User: How does a minibinder cover a site that combines a strand's hydrogen-bonding backbone, a greasy helix face and scattered charges? The target is an ACT domain-containing protein from Bacteroidota.

Target: MHIQQLSVFLEDRSGRLTGLTRILAEHDINITALNLAETTDYGIVRMVVGRPALAKEVLEKAGFSIGLTDVACVNIPDEPGSLYRVLKILTEENINVDYMYAFSNRDVALAVIRTADISGVTGILEKRGVKLLSQRDIYQL

Starting binder: SNKRKNGLVTPEEELLSLMDEVTITIILKEPVPQIPFKKLPGVTIKQDGNIIVMKMNKIDLAKALEMVSEITAKYGWLSLSFERRKFKR

Folding the sequences together gives this model.
Amino acid sequence: MHIQQLSVFLEDRSGRLTGLTRILAEHDINITALNLAETTDYGIVRMVVGRPALAKEVLEKAGFSIGLTDVACVNIPDEPGSLYRVLKILTEENINVDYMYAFSNRDVALAVIRTADISGVTGILEKRGVKLLSQRDIYQL
Amino acid sequence: SNKRKNGLVTPEEELLSLMDEVTITIILKEPVPQIPFKKLPGVTIKQDGNIIVMKMNKIDLAKALEMVSEITAKYGWLSLSFERRKFKR
């Protein structure tokens, strides 16, 4: 199973990120995960939110360029070595990860993983005992 | 190439992907003194306070991930990112 990530394309991320987060807050859309990436020509803000379709709608009305990207979102157990186990599974299975971002706080740790074959990768991860988060799980966080 | 989807990936395609550039960024919970990183051939490591950036080709990723595991377990982490950029062919 996989979820939808927002990809927000910005020519200048530093001036626009505050506006982006303010609009989402005004619509009660929580940001579960965030990653800032930069290409030669554009910045990309990657976000996992509880309501991606609504977020895309409100941000497009505000003039942002938005894509929806299928990603895997994995739970990282709060145990020693859990992060490494996830990373090692990706390597052992020869999964070509385009990008990944993970973070940890007191209550939750998760990783967002993008690959070209997201359905195949989610199947492999499930077989290896990796807990995947659904779109509903993200909404309820 | 998607090796699992077809069950077959050409050896040439798999070898070429090993030259892809990988950047790993770790943000530790708190700034720490300069870590005496073990030398990993092919892996460039830079630290600025609580931020560690590692750069390598994919061929060296597995050994870099062992170091990532040690660093994150020892110092605690807030975030980790991984970015792969295809080698120009």

Reply: The binder's fourth strand pairs with the target strand, while its second helix lies against the target helix. Every structure and outcome here is computed, not measured. Each trial alters the template, meaning the best binder so far, and is compared with it.

User: Is swapping lysine 58 to tyrosine favourable or unfavourable for binding?

Reply: Neither; it is predicted to be neutral. On the second helix, Lys58 hydrogen-bonds to target Asn96, whereas tyrosine only grazes target Ile95. Binder Arg84 also loses its hydrogen bond to target Val97 and salt bridge to target Asp98. Why these losses cost nothing is unclear. The template stays.

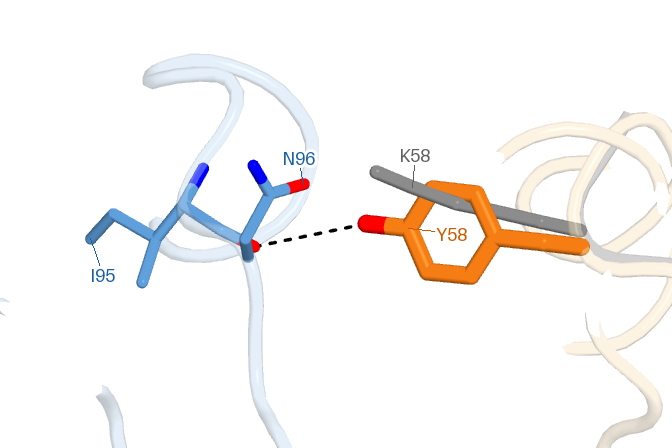
Lysine 58 to tyrosine near target Ile95 and Asn96, with the old side chain gray, the new orange and target residues blue. Dashes in these pictures mark polar contacts in a single prediction; the text goes by what most predictions agree on, which may be fewer bonds.

User: Does leucine 80 to lysine make the binder less effective?

Reply: Yes, far less effective in the prediction. Leu80, in the fourth strand, pairs its backbone with target Ala102. With lysine, the binder cannot be placed reliably, perhaps because a charge is costly in these nonpolar surroundings.

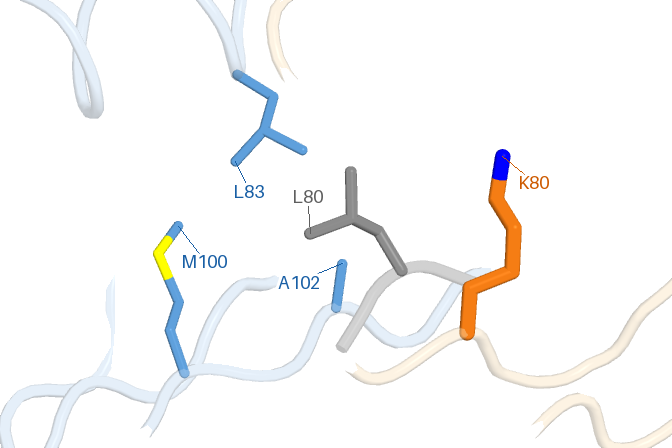
Leucine 80 to lysine, with target Leu83, Met100 and Ala102.

User: Is serine 69 to alanine, with glutamate 83 to leucine, an improvement?

Reply: No, a large predicted regression. The template's helix rests Ser69 against target Tyr84, and its strand offers Glu83 for a salt bridge with target Arg46. The variant has no dependable binding arrangement. Losing the charge pair may matter, but neither swap is isolated.

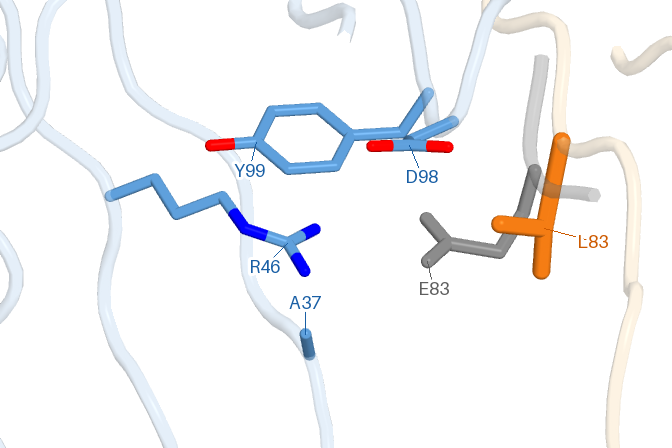
Glutamate 83 to leucine, with target Ala37, Arg46, Asp98 and Tyr99.

User: Is binding diminished by lysine 3 to arginine?

Reply: No, modelled binding is undiminished. Neither residue at this loop position keeps contact with the target. Binder Arg84 gains a hydrogen bond to target Asn96, without evident benefit, so the template keeps lysine.

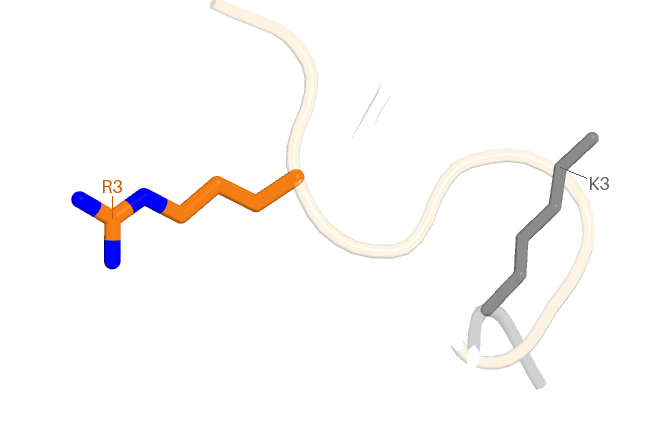
Lysine 3 to arginine, the old binder overlaid on the new pose, with no target residue close enough to draw.

User: True or false: with leucine 80 to tyrosine and glutamate 83 to serine, the binder no longer matches the template.

Reply: True; it is expected to bind far less well. The template has Leu80 paired with target Ala102 and Glu83 bridged to target Arg46, but the variant's placement is too uncertain to describe. Tyrosine's bulk, the missing charge or both could be responsible.

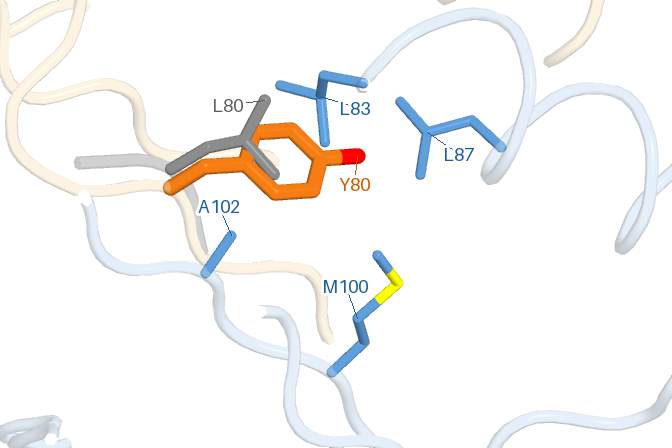
Leucine 80 to tyrosine, with target Leu83, Leu87, Met100 and Ala102.

User: Is leucine 78 to asparagine, with phenylalanine 82 to leucine, favourable or unfavourable?

Reply: Favourable for predicted binding, and both swaps enter the template. These strand positions keep their backbone hydrogen bonds, 78 with target Ser104 and 82 with target Met100, as such bonds need no particular side chain. Phenylalanine's packing against target Val97 and Met100 disappears. The contacts do not explain the gain, and neither swap can take sole credit.

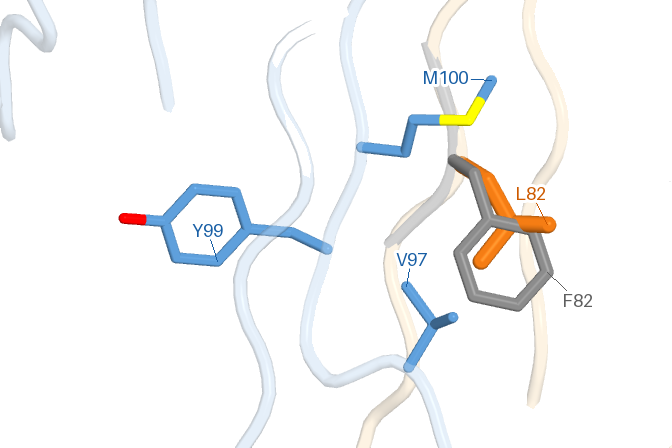
Phenylalanine 82 to leucine, with target Val97, Tyr99 and Met100.

User: Does arginine 84 to histidine render the binder less effective?

Reply: Yes, it is computed to be less effective. Arg84, on the fourth strand, forms a salt bridge with target Asp98 and a hydrogen bond with target Asn96. Histidine loses both, though it keeps the bonds to the target backbone at Val97 and Asp98. Its short, mostly uncharged ring probably reaches polar partners less easily.

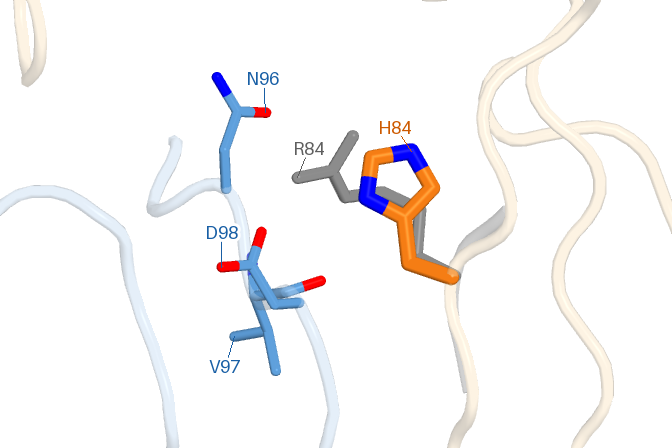
Arginine 84 to histidine, with target Asn96, Val97 and Asp98.

User: Does leucine 82 to valine, with arginine 84 to glutamate, improve binding?

Reply: No, the prediction is a large regression. Val82 keeps the backbone pairing with target Met100 and packs against it, but Glu84 replaces arginine's bonds with a negative charge beside negative target Asp98. The binder shifts, bringing its Leu80 against target Leu83. Repulsion is a plausible cause, although valine may contribute.

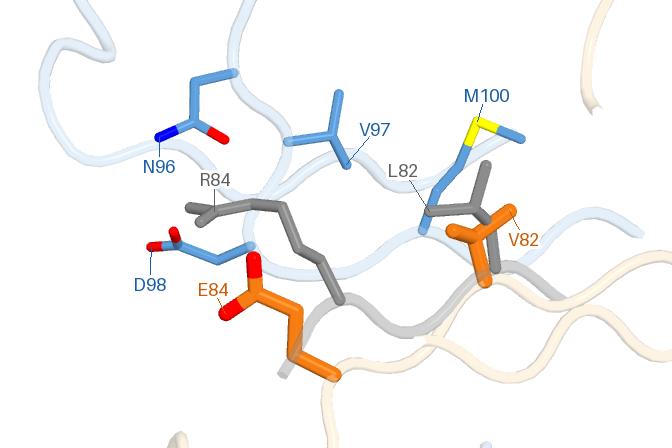
Arginine 84 to glutamate and leucine 82 to valine, with target Asn96, Val97, Asp98 and Met100.

User: Is binding diminished with serine 69 to glycine?

Reply: No; predicted binding is enhanced, and glycine joins the template. Serine rests against target Tyr84, while glycine only brushes that ring and target Leu87. However, binder Ala62 and Leu65 now meet target Thr91, and binder Val68 meets Leu87. Removing the side chain may let the helices settle closer, outweighing the packing lost between binder Ser81 and target Tyr101, and binder Arg84 and target Asn96.

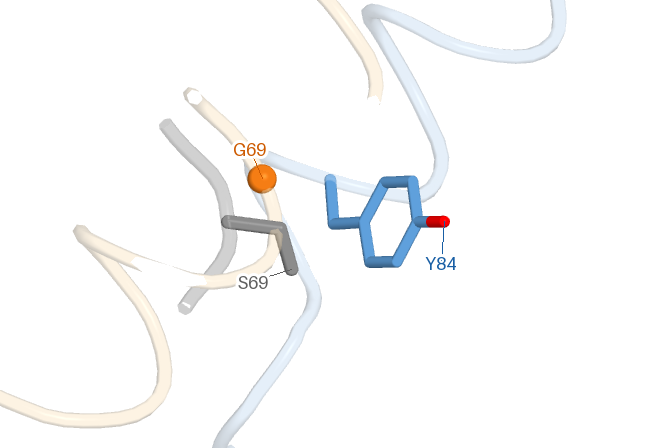
Serine 69 to glycine beside target Tyr84.

User: True or false: arginine 4 to tyrosine, with arginine 84 to tyrosine, leaves binding below the template's.

Reply: True, far below it as modelled. Loop position 4 has no lasting target contact either way. Tyr84 on the binder lies against target Val97 and Asp98 but lacks arginine's hydrogen bonds and salt bridge. That makes position 84 the likelier cause, though the swaps are not separated.

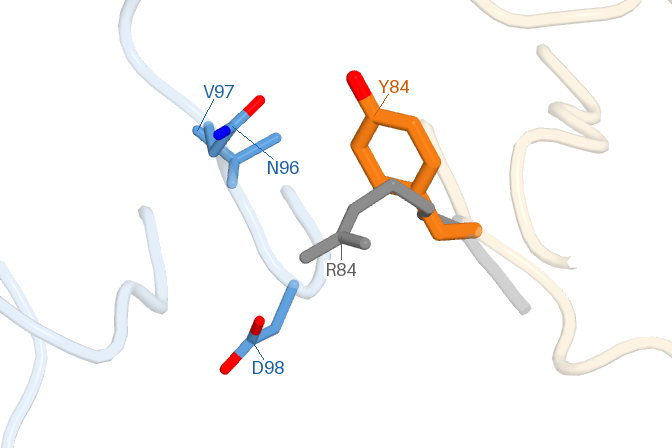
Arginine 84 to tyrosine, with target Asn96, Val97 and Asp98.

User: State whether glycine 69 to phenylalanine is favourable or unfavourable.

Reply: Unfavourable, the prediction says. Where glycine hardly reaches the target, the ring presses on its Gly81 and Tyr84. Binder Ser81 and Arg84 regain their packing, but the helix contacts that came with glycine vanish. A bulky residue here seems to prop the helices apart.

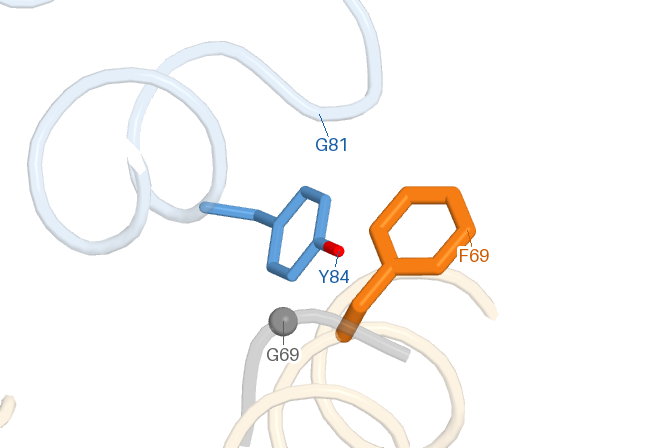
Glycine 69 to phenylalanine, with target Gly81 and Tyr84.

User: Does arginine 84 to glutamine make binding less effective?

Reply: No; it is predicted to be about equally effective. Glutamine loses the salt bridge and backbone pairing with target Asp98, yet still lies against it and hydrogen-bonds to target Val97's backbone. A flexible hydrogen-bond donor may therefore matter more than positive charge. The template retains arginine.

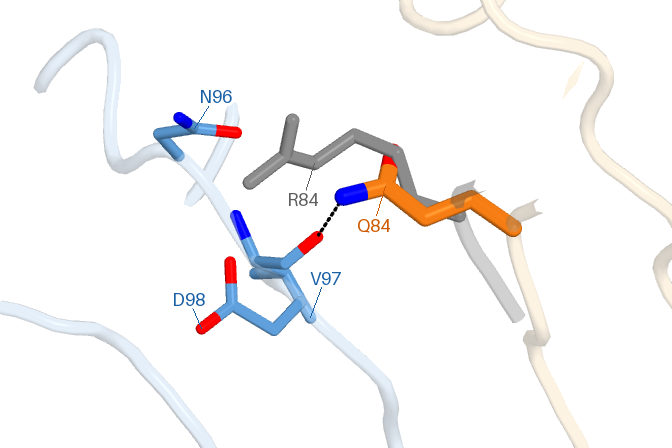
Arginine 84 to glutamine, with target Asn96, Val97 and Asp98.

User: On the current template, does lysine 58 to tyrosine represent an improvement?

Reply: Yes, a predicted improvement, and it is carried forward. Like lysine, tyrosine hydrogen-bonds to target Asn96, but it also bonds to the target backbone at Ile95 and Val97. Binder Arg84 gains a bond to Asn96 while giving up its backbone pairing and salt bridge with target Asp98. This swap is neutral on the starting binder, so the intervening swaps may position the hydroxyl to reach this loop.

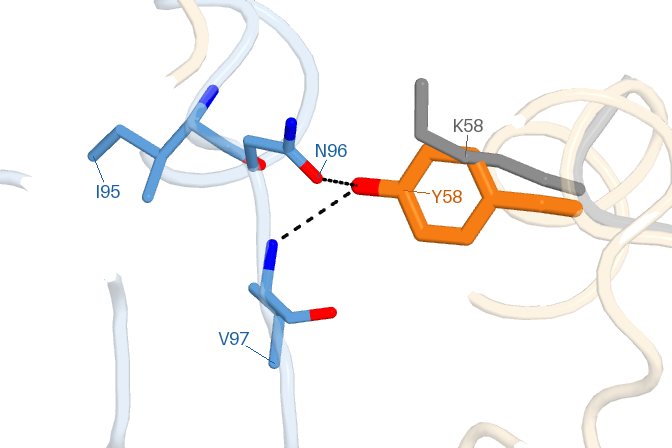
Lysine 58 to tyrosine, with target Ile95, Asn96 and Val97.

User: Is binding diminished by tryptophan 77 to proline?

Reply: Yes, computed binding is greatly diminished. From a binder loop, Trp77 spans target Ile76, Leu83, Ala102, Phe103 and Ser104. Proline holds none of them, and binder Ala62 and Glu66 also let go of target Thr91 and Tyr84, respectively. The broad indole ring appears to anchor the interface.

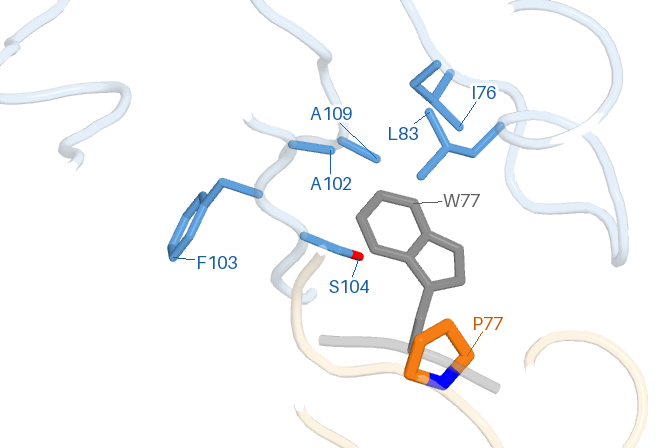
Tryptophan 77 to proline, with target Ile76, Leu83, Ala102, Phe103 and Ser104.

User: True or false: with glutamate 66 to leucine and tryptophan 77 to asparagine, the binder falls short of the template.

Reply: True; predicted binding is far poorer. On the helix, Glu66 packs against and hydrogen-bonds to target Tyr84, whereas leucine meets target Lys88 instead. Asn77 only skims target Leu83 and Ser104, and binder Ser79 and Leu80 lose their respective packing with target Phe103 and Leu83. This fits an anchoring role for tryptophan, but the share owed to Leu66 is unknown.

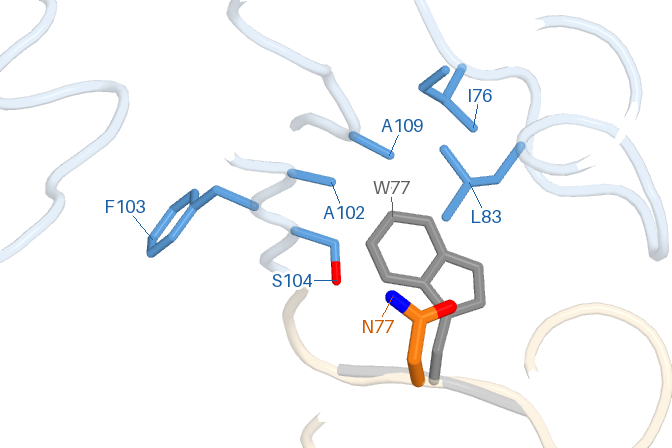
Tryptophan 77 to asparagine, with target Ile76, Leu83, Ala102, Phe103 and Ser104.

User: Is asparagine 6 to serine favourable or unfavourable?

Reply: Neither; it looks neutral in the prediction. This binder loop position makes no persistent target contact with either side chain, and the template is unchanged.

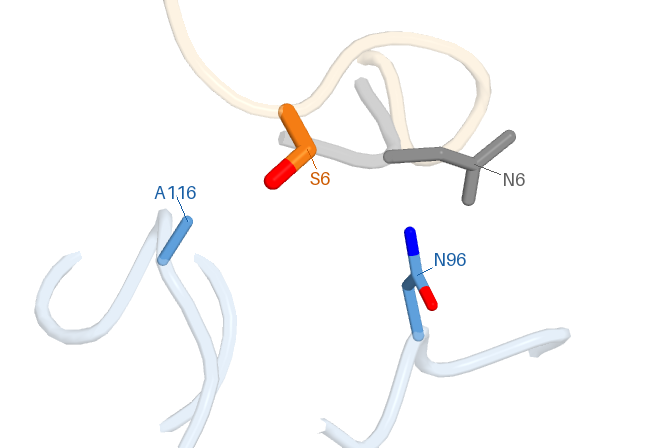
Asparagine 6 to serine, the old binder overlaid on the new pose, with target Asn96 and Ala116.

User: Which design ranks best overall?

Reply: The one combining lysine 58 to tyrosine, serine 69 to glycine, leucine 78 to asparagine and phenylalanine 82 to leucine. It ranks far above the start, with a confidently predicted interface.

Final binder: SNKRKNGLVTPEEELLSLMDEVTITIILKEPVPQIPFKKLPGVTIKQDGNIIVMKMNYIDLAKALEMVGEITAKYGWNSLSLERRKFKR

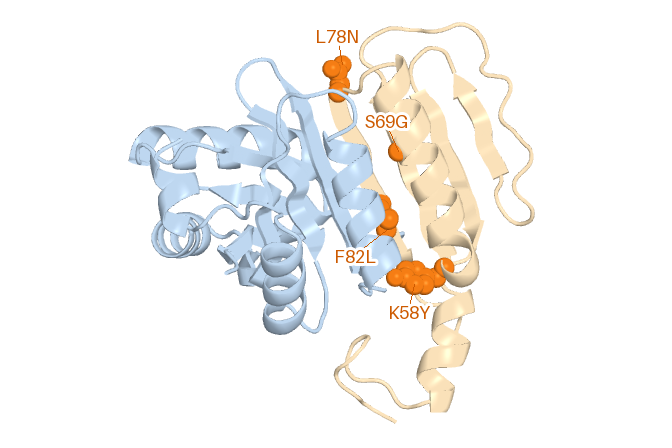
The final complex, target pale blue and binder pale orange, with side chains that differ from the start as orange spheres.

User: What does this target want from a binder?

Reply: The predictions favour a strand whose positions 78, 80 and 82 pair with the target backbone, preceded by a large aromatic, Trp77. Along that binder strand they favour nonpolar Leu80, Asn78 and Leu82 taken together, and a flexible donor such as arginine or glutamine at 84. An acid at 83, facing target Arg46, looks worth keeping, though it is never changed alone.

On the binder helix, they favour glycine at 69 amid nonpolar packing against target Leu87 and Thr91, and, in that setting, tyrosine at 58 to reach the target loop's backbone. Binder Glu66 supplies a hydrogen bond to target Tyr84. The predictions argue against lysine at binder position 80, bulk at 69, losing the tryptophan at 77, and histidine or, less certainly, tyrosine or glutamate at 84.